Client: I have an antibody Fv against a TscA family antitoxin from a type II toxin-antitoxin system of Mammaliicoccus.
The target sequence is: MNKEQLETLNVIAYTLNMNSNDKSEVYDFSIMEDGKINHYKINREEHLNHVIDWAVQELSNNFDLGGEEKC
The starting design is: VH: DVQLQESGPGLVKPSQSLSLTCTVTGYSITIKYYYNWIRQFPGNKLEWMGYIDNDGTTIYNPSLKSRISITRDTSKNQFFLQLNSVTTEDTATYYCAIIRLVSSYWGQGTLVTVSA VL: DIVLTQSPTIMSVSPGEKVTLTCSASSSVRYYYFYWYQQKPGSSPKVWIYSAAFLASGVPARFSGSGSGTSYSLTISSMEAEDAASYFCLQSFNTPYTFGGGTKLELK

Structure prediction before any mutation:
Amino acid sequence: MNKEQLETLNVIAYTLNMNSNDKSEVYDFSIMEDGKINHYKINREEHLNHVIDWAVQELSNNFDLGGEEKC
Amino acid sequence: DVQLQESGPGLVKPSQSLSLTCTVTGYSITIKYYYNWIRQFPGNKLEWMGYIDNDGTTIYNPSLKSRISITRDTSKNQFFLQLNSVTTEDTATYYCAIIRLVSSYWGQGTLVTVSA
Amino acid sequence: DIVLTQSPTIMSVSPGEKVTLTCSASSSVRYYYFYWYQQKPGSSPKVWIYSAAFLASGVPARFSGSGSGTSYSLTISSMEAEDAASYFCLQSFNTPYTFGGGTKLELK
């Protein structure tokens, strides 16, 4: 595993740990829709799903995960 | 050793098209992530223009959507910028860049002047 | 678009002083999509801090980053001559990706 891959894992692990420890019930979320940024309040489950999706995307971008995996 | 190099005409007349090539060495443009064009105006403001991903899918800055095209040639390990209908406001230093989670690779930049 | 606002535009700092640069976002950005770049005259931008708080390879330990949501900062614990440069924030949370207007950090 090269230095960049190790650093990527460290960032992902840090980010997952920080969000696992954050016990807030309401989170801010913004997203671009039809050329306009819309703001939402989302619950912790939705927030953590976004974090997990990001982590999986970065793992897939930086490592060969051995084919397609479905949930 | 990853290197990106921009190339193309440094002078373009108004209403014509600006065309640039990014030549990548030491890194395959078929690797996952995004292959970006970014420009820096006089006065140092940076603008992300768009990217082409490893699958050939493009996303453009909406401010440029009707004028911009990003393409690639994977056999030459190059990706390209075309900006149509340029004006003097398009005068800038143009960079190609690969932006990854923990690293980024940028070319040295090429100045394109739009002048009559 | 998410507008990133950096202030001040120019900052003059004596050697050894603590420096804090700020970047404010018009909409909440997830901090792991937030970056700082350093640019010296005649060179392309270089990633300096990624994911709001992680130093890029080769960046001196006197640098640190912090922030979340709409408020981010870059700190230099003790100004060195080599730190004089322009610093830009970047968000890649939503397209279009956007940069801050930059802060030019000068040695007094």
How does it sit?

Consultant: The structures and effects I describe come from a prediction model, and real binding may differ. Numbering is sequential along each chain.

The heavy chain meets a polar, helical part of the target. Heavy R100 forms a salt bridge with target E4, heavy Y33 hydrogen-bonds to target E58 and N62, and heavy L101 rests against target V11, W54 and E58. Light Y31, Y32, Y33, Y50 and F54 spread their rings over the helical surface around target V11, Y14, T15 and W54. Light I2, S28 and F93 reach the target's strands at S30 and I37.

Client: What does heavy Y33N+R100I do?

Consultant: This mutant is far less likely to bind, by the model, which cannot place it reliably on the target. It gives up the tyrosine that bonds to target E58 and N62 and the arginine that pairs with target E4. Asparagine is much shorter and isoleucine has no charge, so both losses may matter, but their shares are unknown.

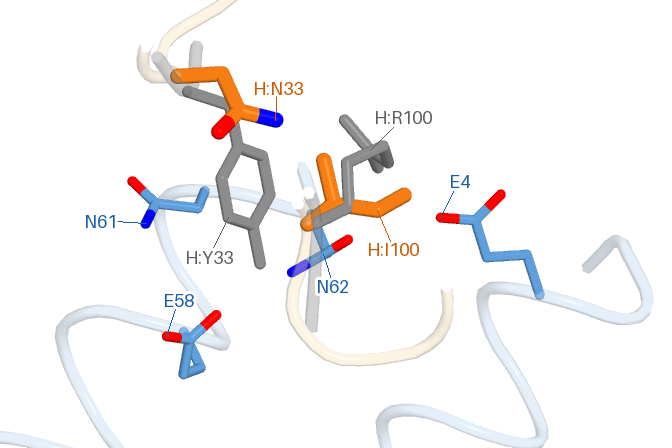
Heavy Y33N+R100I is laid onto the parent's pose near target E4, E58, N61 and N62, with old side chains gray, new ones orange and target residues blue. Throughout, dashed lines are the polar contacts of just the one model drawn; the description keeps to bonds found in a majority of the models.

Client: And heavy Y33F?

Consultant: Predicted affinity falls. Phenylalanine lacks only the hydroxyl, yet this CDR-H1 residue loses both its hydrogen bonds to target E58 and N62 and its packing against target N61 and N62. The hydroxyl probably holds the ring on this polar patch.

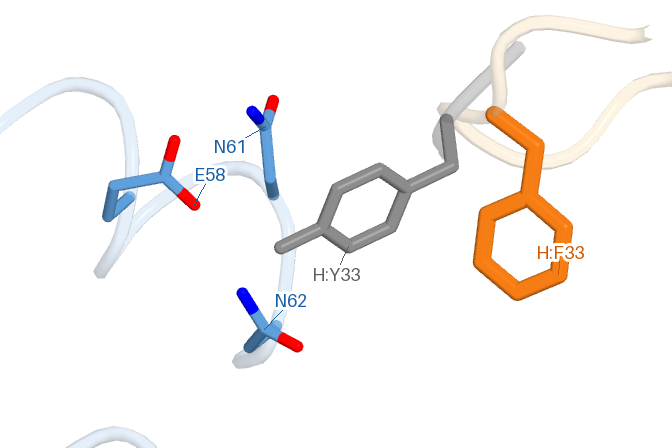
Heavy Y33F is shown with target E58, N61 and N62.

Client: What about light N94L?

Consultant: Computed binding goes up, and this mutant becomes the parent. The asparagine in CDR-L3 only grazes target S30, I31 and M32, whereas leucine settles against target S30, I31 and I37. A hydrophobic side chain likely suits those strand isoleucines better than an amide does. Light S57 also gains a hydrogen bond to target K3.

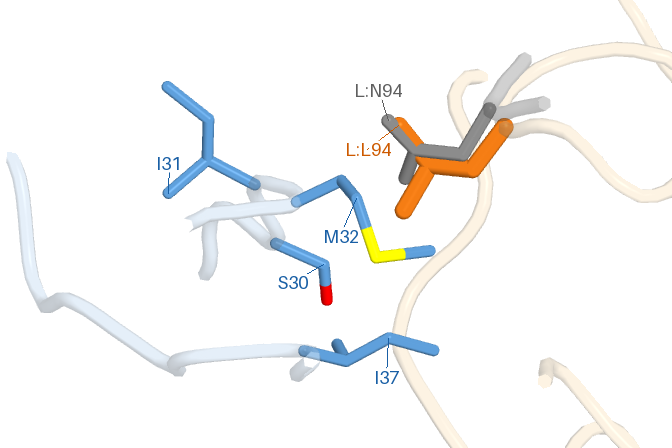
Light N94L is shown with target S30, I31, M32 and I37.

Client: How does light S28D+F93L fare?

Consultant: It is predicted to destabilize the complex. Light residue 28 loses its backbone hydrogen bond to target S30 and lies against target D28, where like charges may repel. Leucine at light 93 only brushes target S30, on which the ring rests in the parent. Either substitution could be responsible.

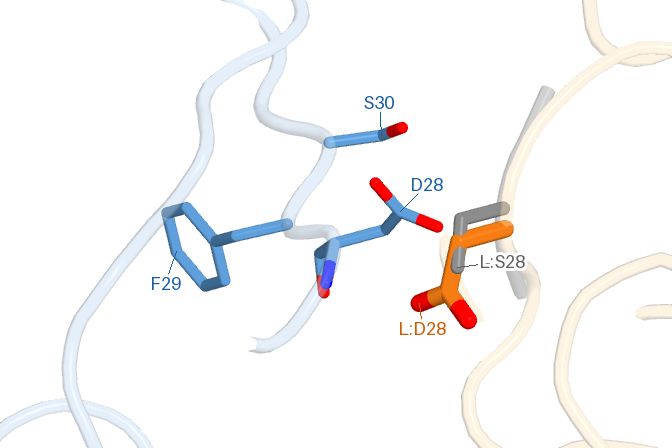
Light S28D is shown with target D28, F29 and S30.

Client: And light Y33T+L94I?

Consultant: Predicted affinity is about unchanged, so the parent stays. Threonine in CDR-L1 gives up most of the tyrosine's contact with target W54. Isoleucine keeps the leucine's partners and adds target M32. A loss and a gain may cancel, or both may be minor.

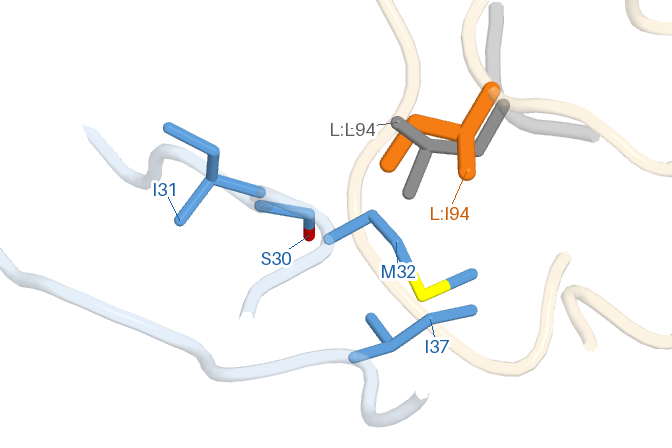
Light L94I is shown with target S30, I31, M32 and I37.

Client: What does light Y33N do?

Consultant: It is expected to reduce affinity. Like threonine, asparagine scarcely reaches target W54, and nearby light R30 loses its contacts with target F29 and H47. Ring packing on the tryptophan seems useful, though the neutral threonine mutant suggests it is not indispensable.

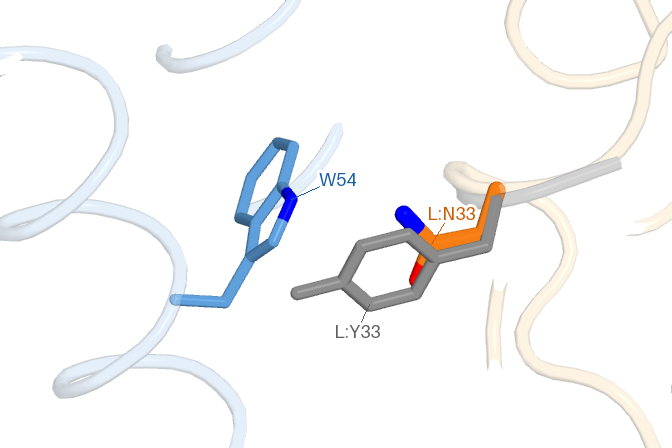
Light Y33N is shown with target W54.

Client: What about heavy V102K with light S27N?

Consultant: Computed binding drops sharply. Lysine in CDR-H3 touches target E7 but loses the valine's contact with target E4, and it forms no salt bridge with either. Beside it, heavy L101 leaves target W54 and E58, and heavy S103 loses its hydrogen bond to target E4. The asparagine gains a hydrogen bond to target H39 and packs against it and target I37. I suspect the disturbed heavy loop, though neither substitution appears alone.

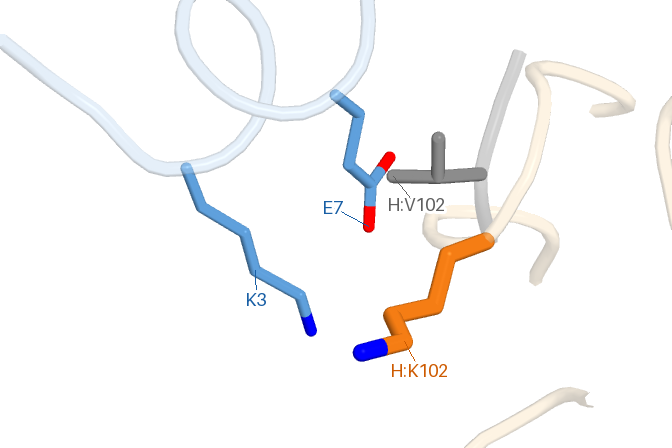
Heavy V102K is shown with target K3 and E7, with the parent laid onto the mutant's pose.

Client: And heavy S103H?

Consultant: By the model, it is about as likely to bind as the parent, which stays. Serine hydrogen-bonds to target E4, while histidine packs against that glutamate and bonds to target E7. Meanwhile light Y50 loses its own bond to target E7, so this looks like an even exchange.

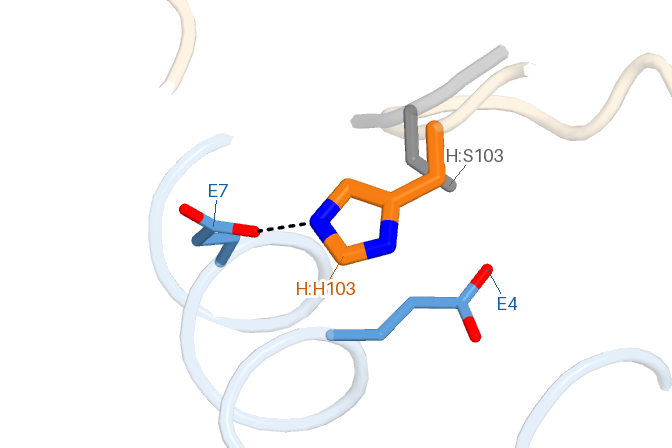
Heavy S103H is shown with target E4 and E7.

Client: How about light R30A+Y31F?

Consultant: Predicted affinity rises, making this the new parent. Alanine gives up the arginine's packing on target F29 and its hydrogen bonds to target H47. Phenylalanine loses the tyrosine's bond to target N19, but keeps target T15 and adds target Y14. Light Y33 now hydrogen-bonds to target W54 and E58, and light S51 meets target V11, although light S28 and Y50 lose hydrogen bonds. The loop may sit better against the helices, but I cannot credit either substitution separately.

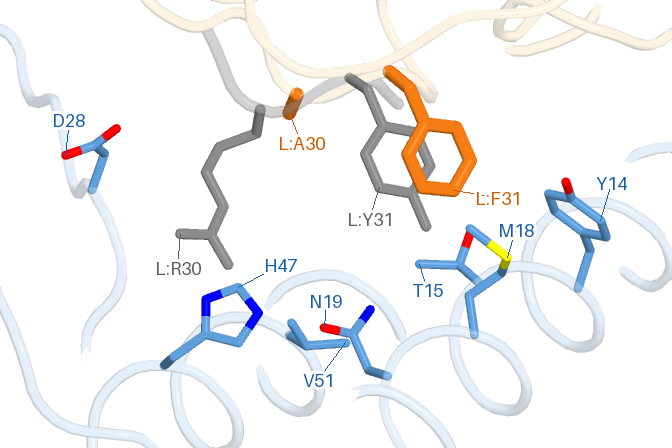
Light R30A+Y31F is shown with target Y14, T15, M18, N19, D28, H47 and V51.

Client: What happens with light F54I?

Consultant: It is predicted to destabilize the complex severely. The phenylalanine in CDR-L2 spans N10, V11 and Y14 on a target helix, and isoleucine reaches only V11 and Y14. Light F31 also leaves target Y14, and light Y33 loses its hydrogen bonds. A broad, flat ring seems to fit here in a way that a branched hydrophobic group does not.

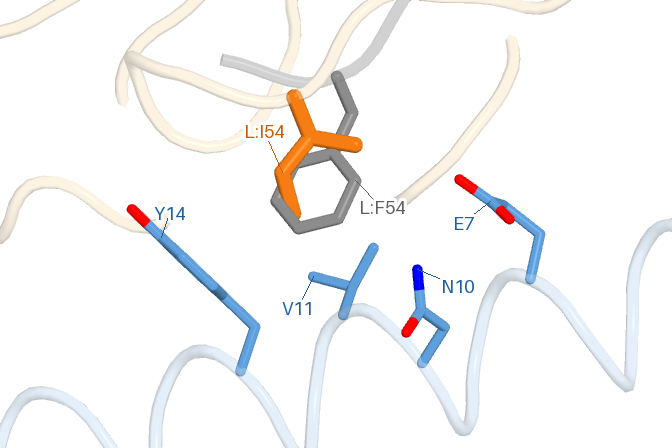
Light F54I is shown with target E7, N10, V11 and Y14.

Client: And light F31Q+Y32T?

Consultant: Computed binding goes down a long way. Glutamine leaves target Y14 and T15 and touches target M18 instead. Threonine still meets target W54, but trades the tyrosine's packing on target T15 for a hydrogen bond. That bond probably cannot repay the nonpolar surface lost with the neighboring rings, though I cannot say which ring matters more.

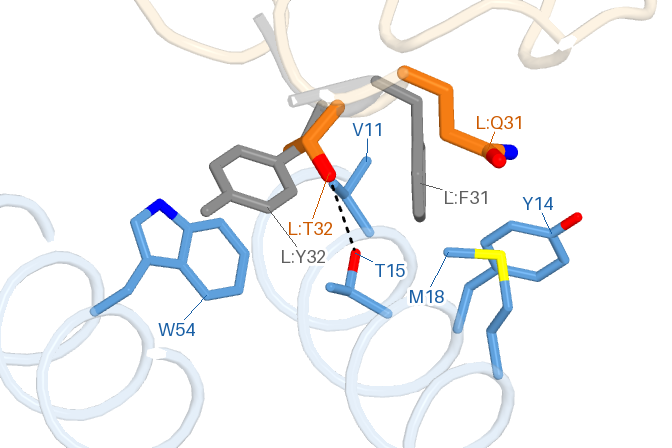
Light F31Q+Y32T is shown with target V11, Y14, T15, M18 and W54.

Client: What about light F93Y?

Consultant: It is expected to enhance affinity, and it is carried forward as the parent. By now the phenylalanine only skims target S30, while tyrosine packs against it and hydrogen-bonds to its backbone. Light S28 regains its own bond to target S30, and light F31 extends to target M18. The added hydroxyl likely secures the ring to the strand, which neither phenylalanine nor leucine can do.

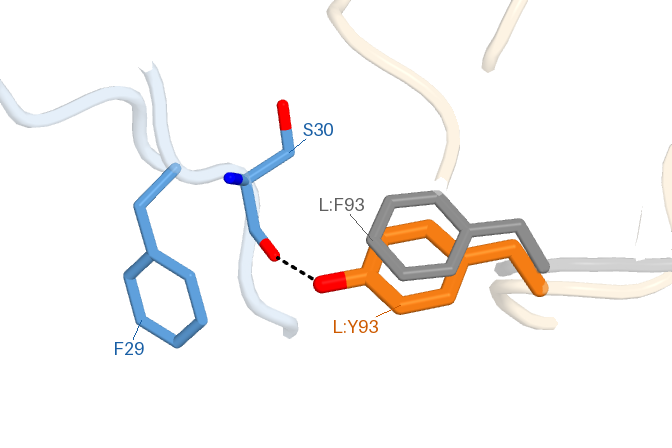
Light F93Y is shown with target F29 and S30.

Client: How does light Y33D fare?

Consultant: The mutant is less likely to bind, by the model. In this parent the tyrosine packs on target W54 and hydrogen-bonds to it and to target E58, whereas aspartate makes no lasting contact. Like asparagine and threonine, it seems too short, and its charge may also be unwelcome near the glutamate.

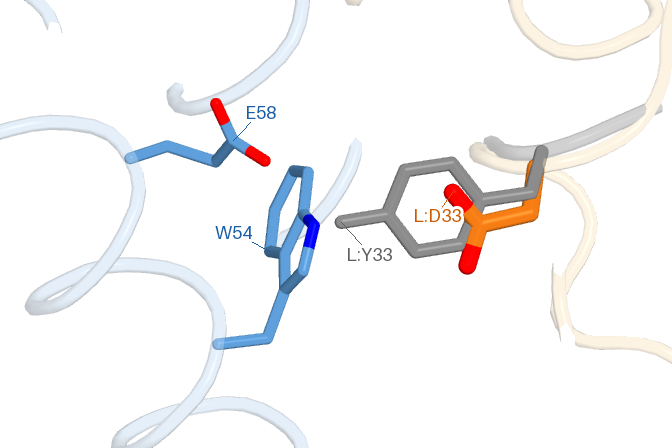
Light Y33D is shown with target W54 and E58.

Client: And light Y32I+Y50T?

Consultant: Predicted affinity falls steeply. Isoleucine keeps the tyrosine's contacts with target T15 and W54, but threonine at framework position 50 no longer reaches target E7 and V11. Light Y33 also loses its bond to target E58. The framework ring is the more visible loss, yet both mutants lacking light Y32 fare poorly, so that substitution may contribute too.

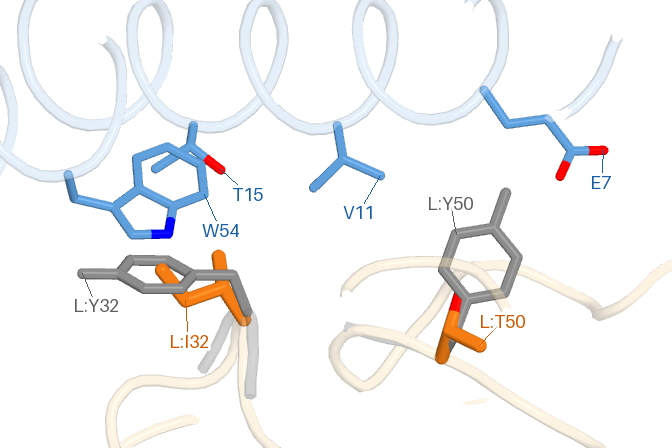
Light Y32I+Y50T is shown with target E7, V11, T15 and W54.

Client: What does light F54P do?

Consultant: Computed binding goes down. Proline keeps target Y14 but loses target N10 and V11, and light S51 leaves target V11 too. Again, a smaller side chain covers less of the helix. The contacts do not explain why the penalty is milder than isoleucine's on the previous parent.

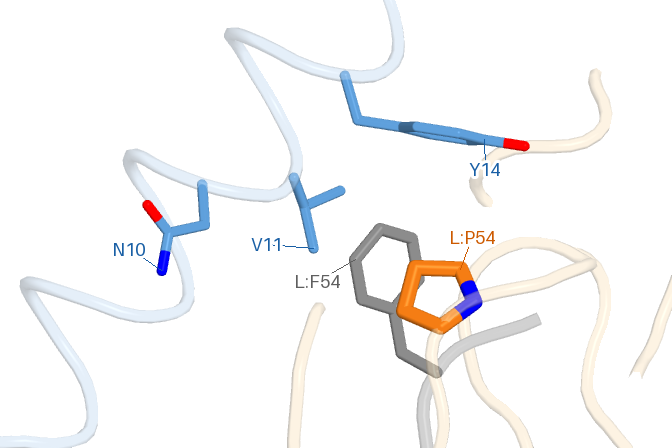
Light F54P is shown with target N10, V11 and Y14.

Client: What about heavy L101N?

Consultant: It is expected to reduce affinity greatly. Leucine in CDR-H3 packs against target V11, W54 and E58. Asparagine is similar in size, but keeps only a hydrogen bond to target E58, and light Y33 loses its bonds to target W54 and E58. A polar amide is probably a poor filler between a valine and a tryptophan.

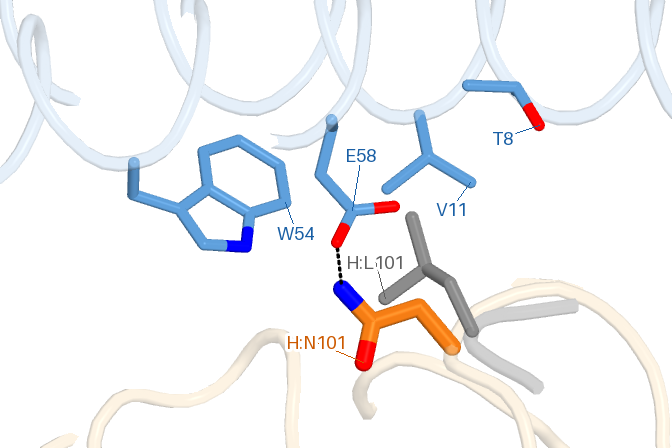
Heavy L101N is shown with target T8, V11, W54 and E58.

Client: And light F54I on the parent that carries light Y93?

Consultant: Here too the mutant is far less likely to bind, by the model. Isoleucine again holds target V11 and Y14 but misses target N10. This time light Y33 keeps its hydrogen bonds, while light I2, S51 and S57 lose contacts. Since those side effects differ between parents, the missing ring itself is the likelier cause.

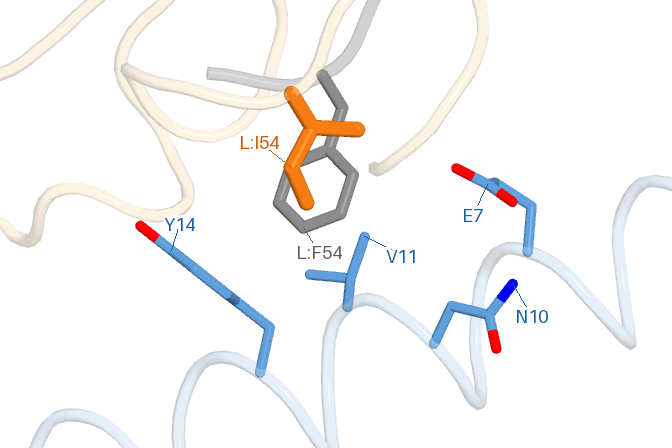
Light F54I is shown with target E7, N10, V11 and Y14.

Client: Which design comes out best overall?

Consultant: The one with light R30A+Y31F+F93Y+N94L and the original heavy chain. Its predicted affinity is far above the starting design's, and the model is confident of its interface.
Its sequence is: VH: DVQLQESGPGLVKPSQSLSLTCTVTGYSITIKYYYNWIRQFPGNKLEWMGYIDNDGTTIYNPSLKSRISITRDTSKNQFFLQLNSVTTEDTATYYCAIIRLVSSYWGQGTLVTVSA VL: DIVLTQSPTIMSVSPGEKVTLTCSASSSVAFYYFYWYQQKPGSSPKVWIYSAAFLASGVPARFSGSGSGTSYSLTISSMEAEDAASYFCLQSYLTPYTFGGGTKLELK

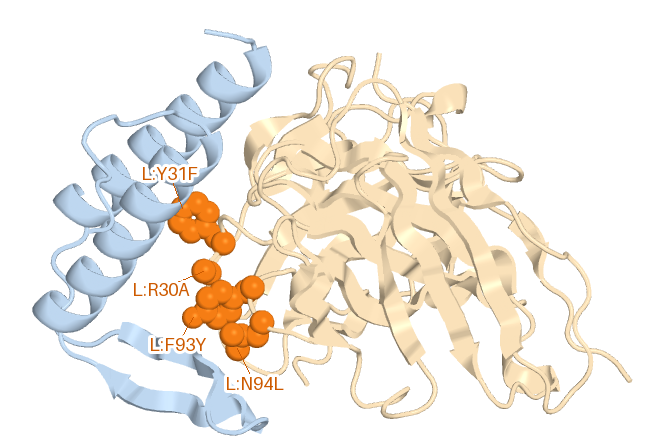
The whole final complex is shown with the target pale blue, the binder pale orange and the side chains that differ from the start as orange spheres.

Client: So what does this target want from a binder?

Consultant: The predictions favor nonpolar cover for its helices. That means leucine at heavy 101 against target V11 and W54, and phenylalanine at light 54 across target N10, V11 and Y14. They also favor keeping the rings of light F31, Y32 and Y50, and alanine at light 30, though that evidence comes from paired substitutions.

Where a ring meets polar partners, they favor tyrosine: heavy 33 for target E58 and N62, light 33 for target W54 and E58, and light 93 for the backbone of target S30. The strand patch at target I31 and I37 suits leucine at light 94, and perhaps isoleucine. Near target E4 and E7, heavy R100 and V102 seem worth keeping, while heavy 103 accepts serine or histidine.

They argue against shrinking the rings on the helices, against asparagine or aspartate at light 33 and, less certainly, against an acid beside target D28. Above all, they disfavor trading hydrophobic packing on the helices for a lone hydrogen bond.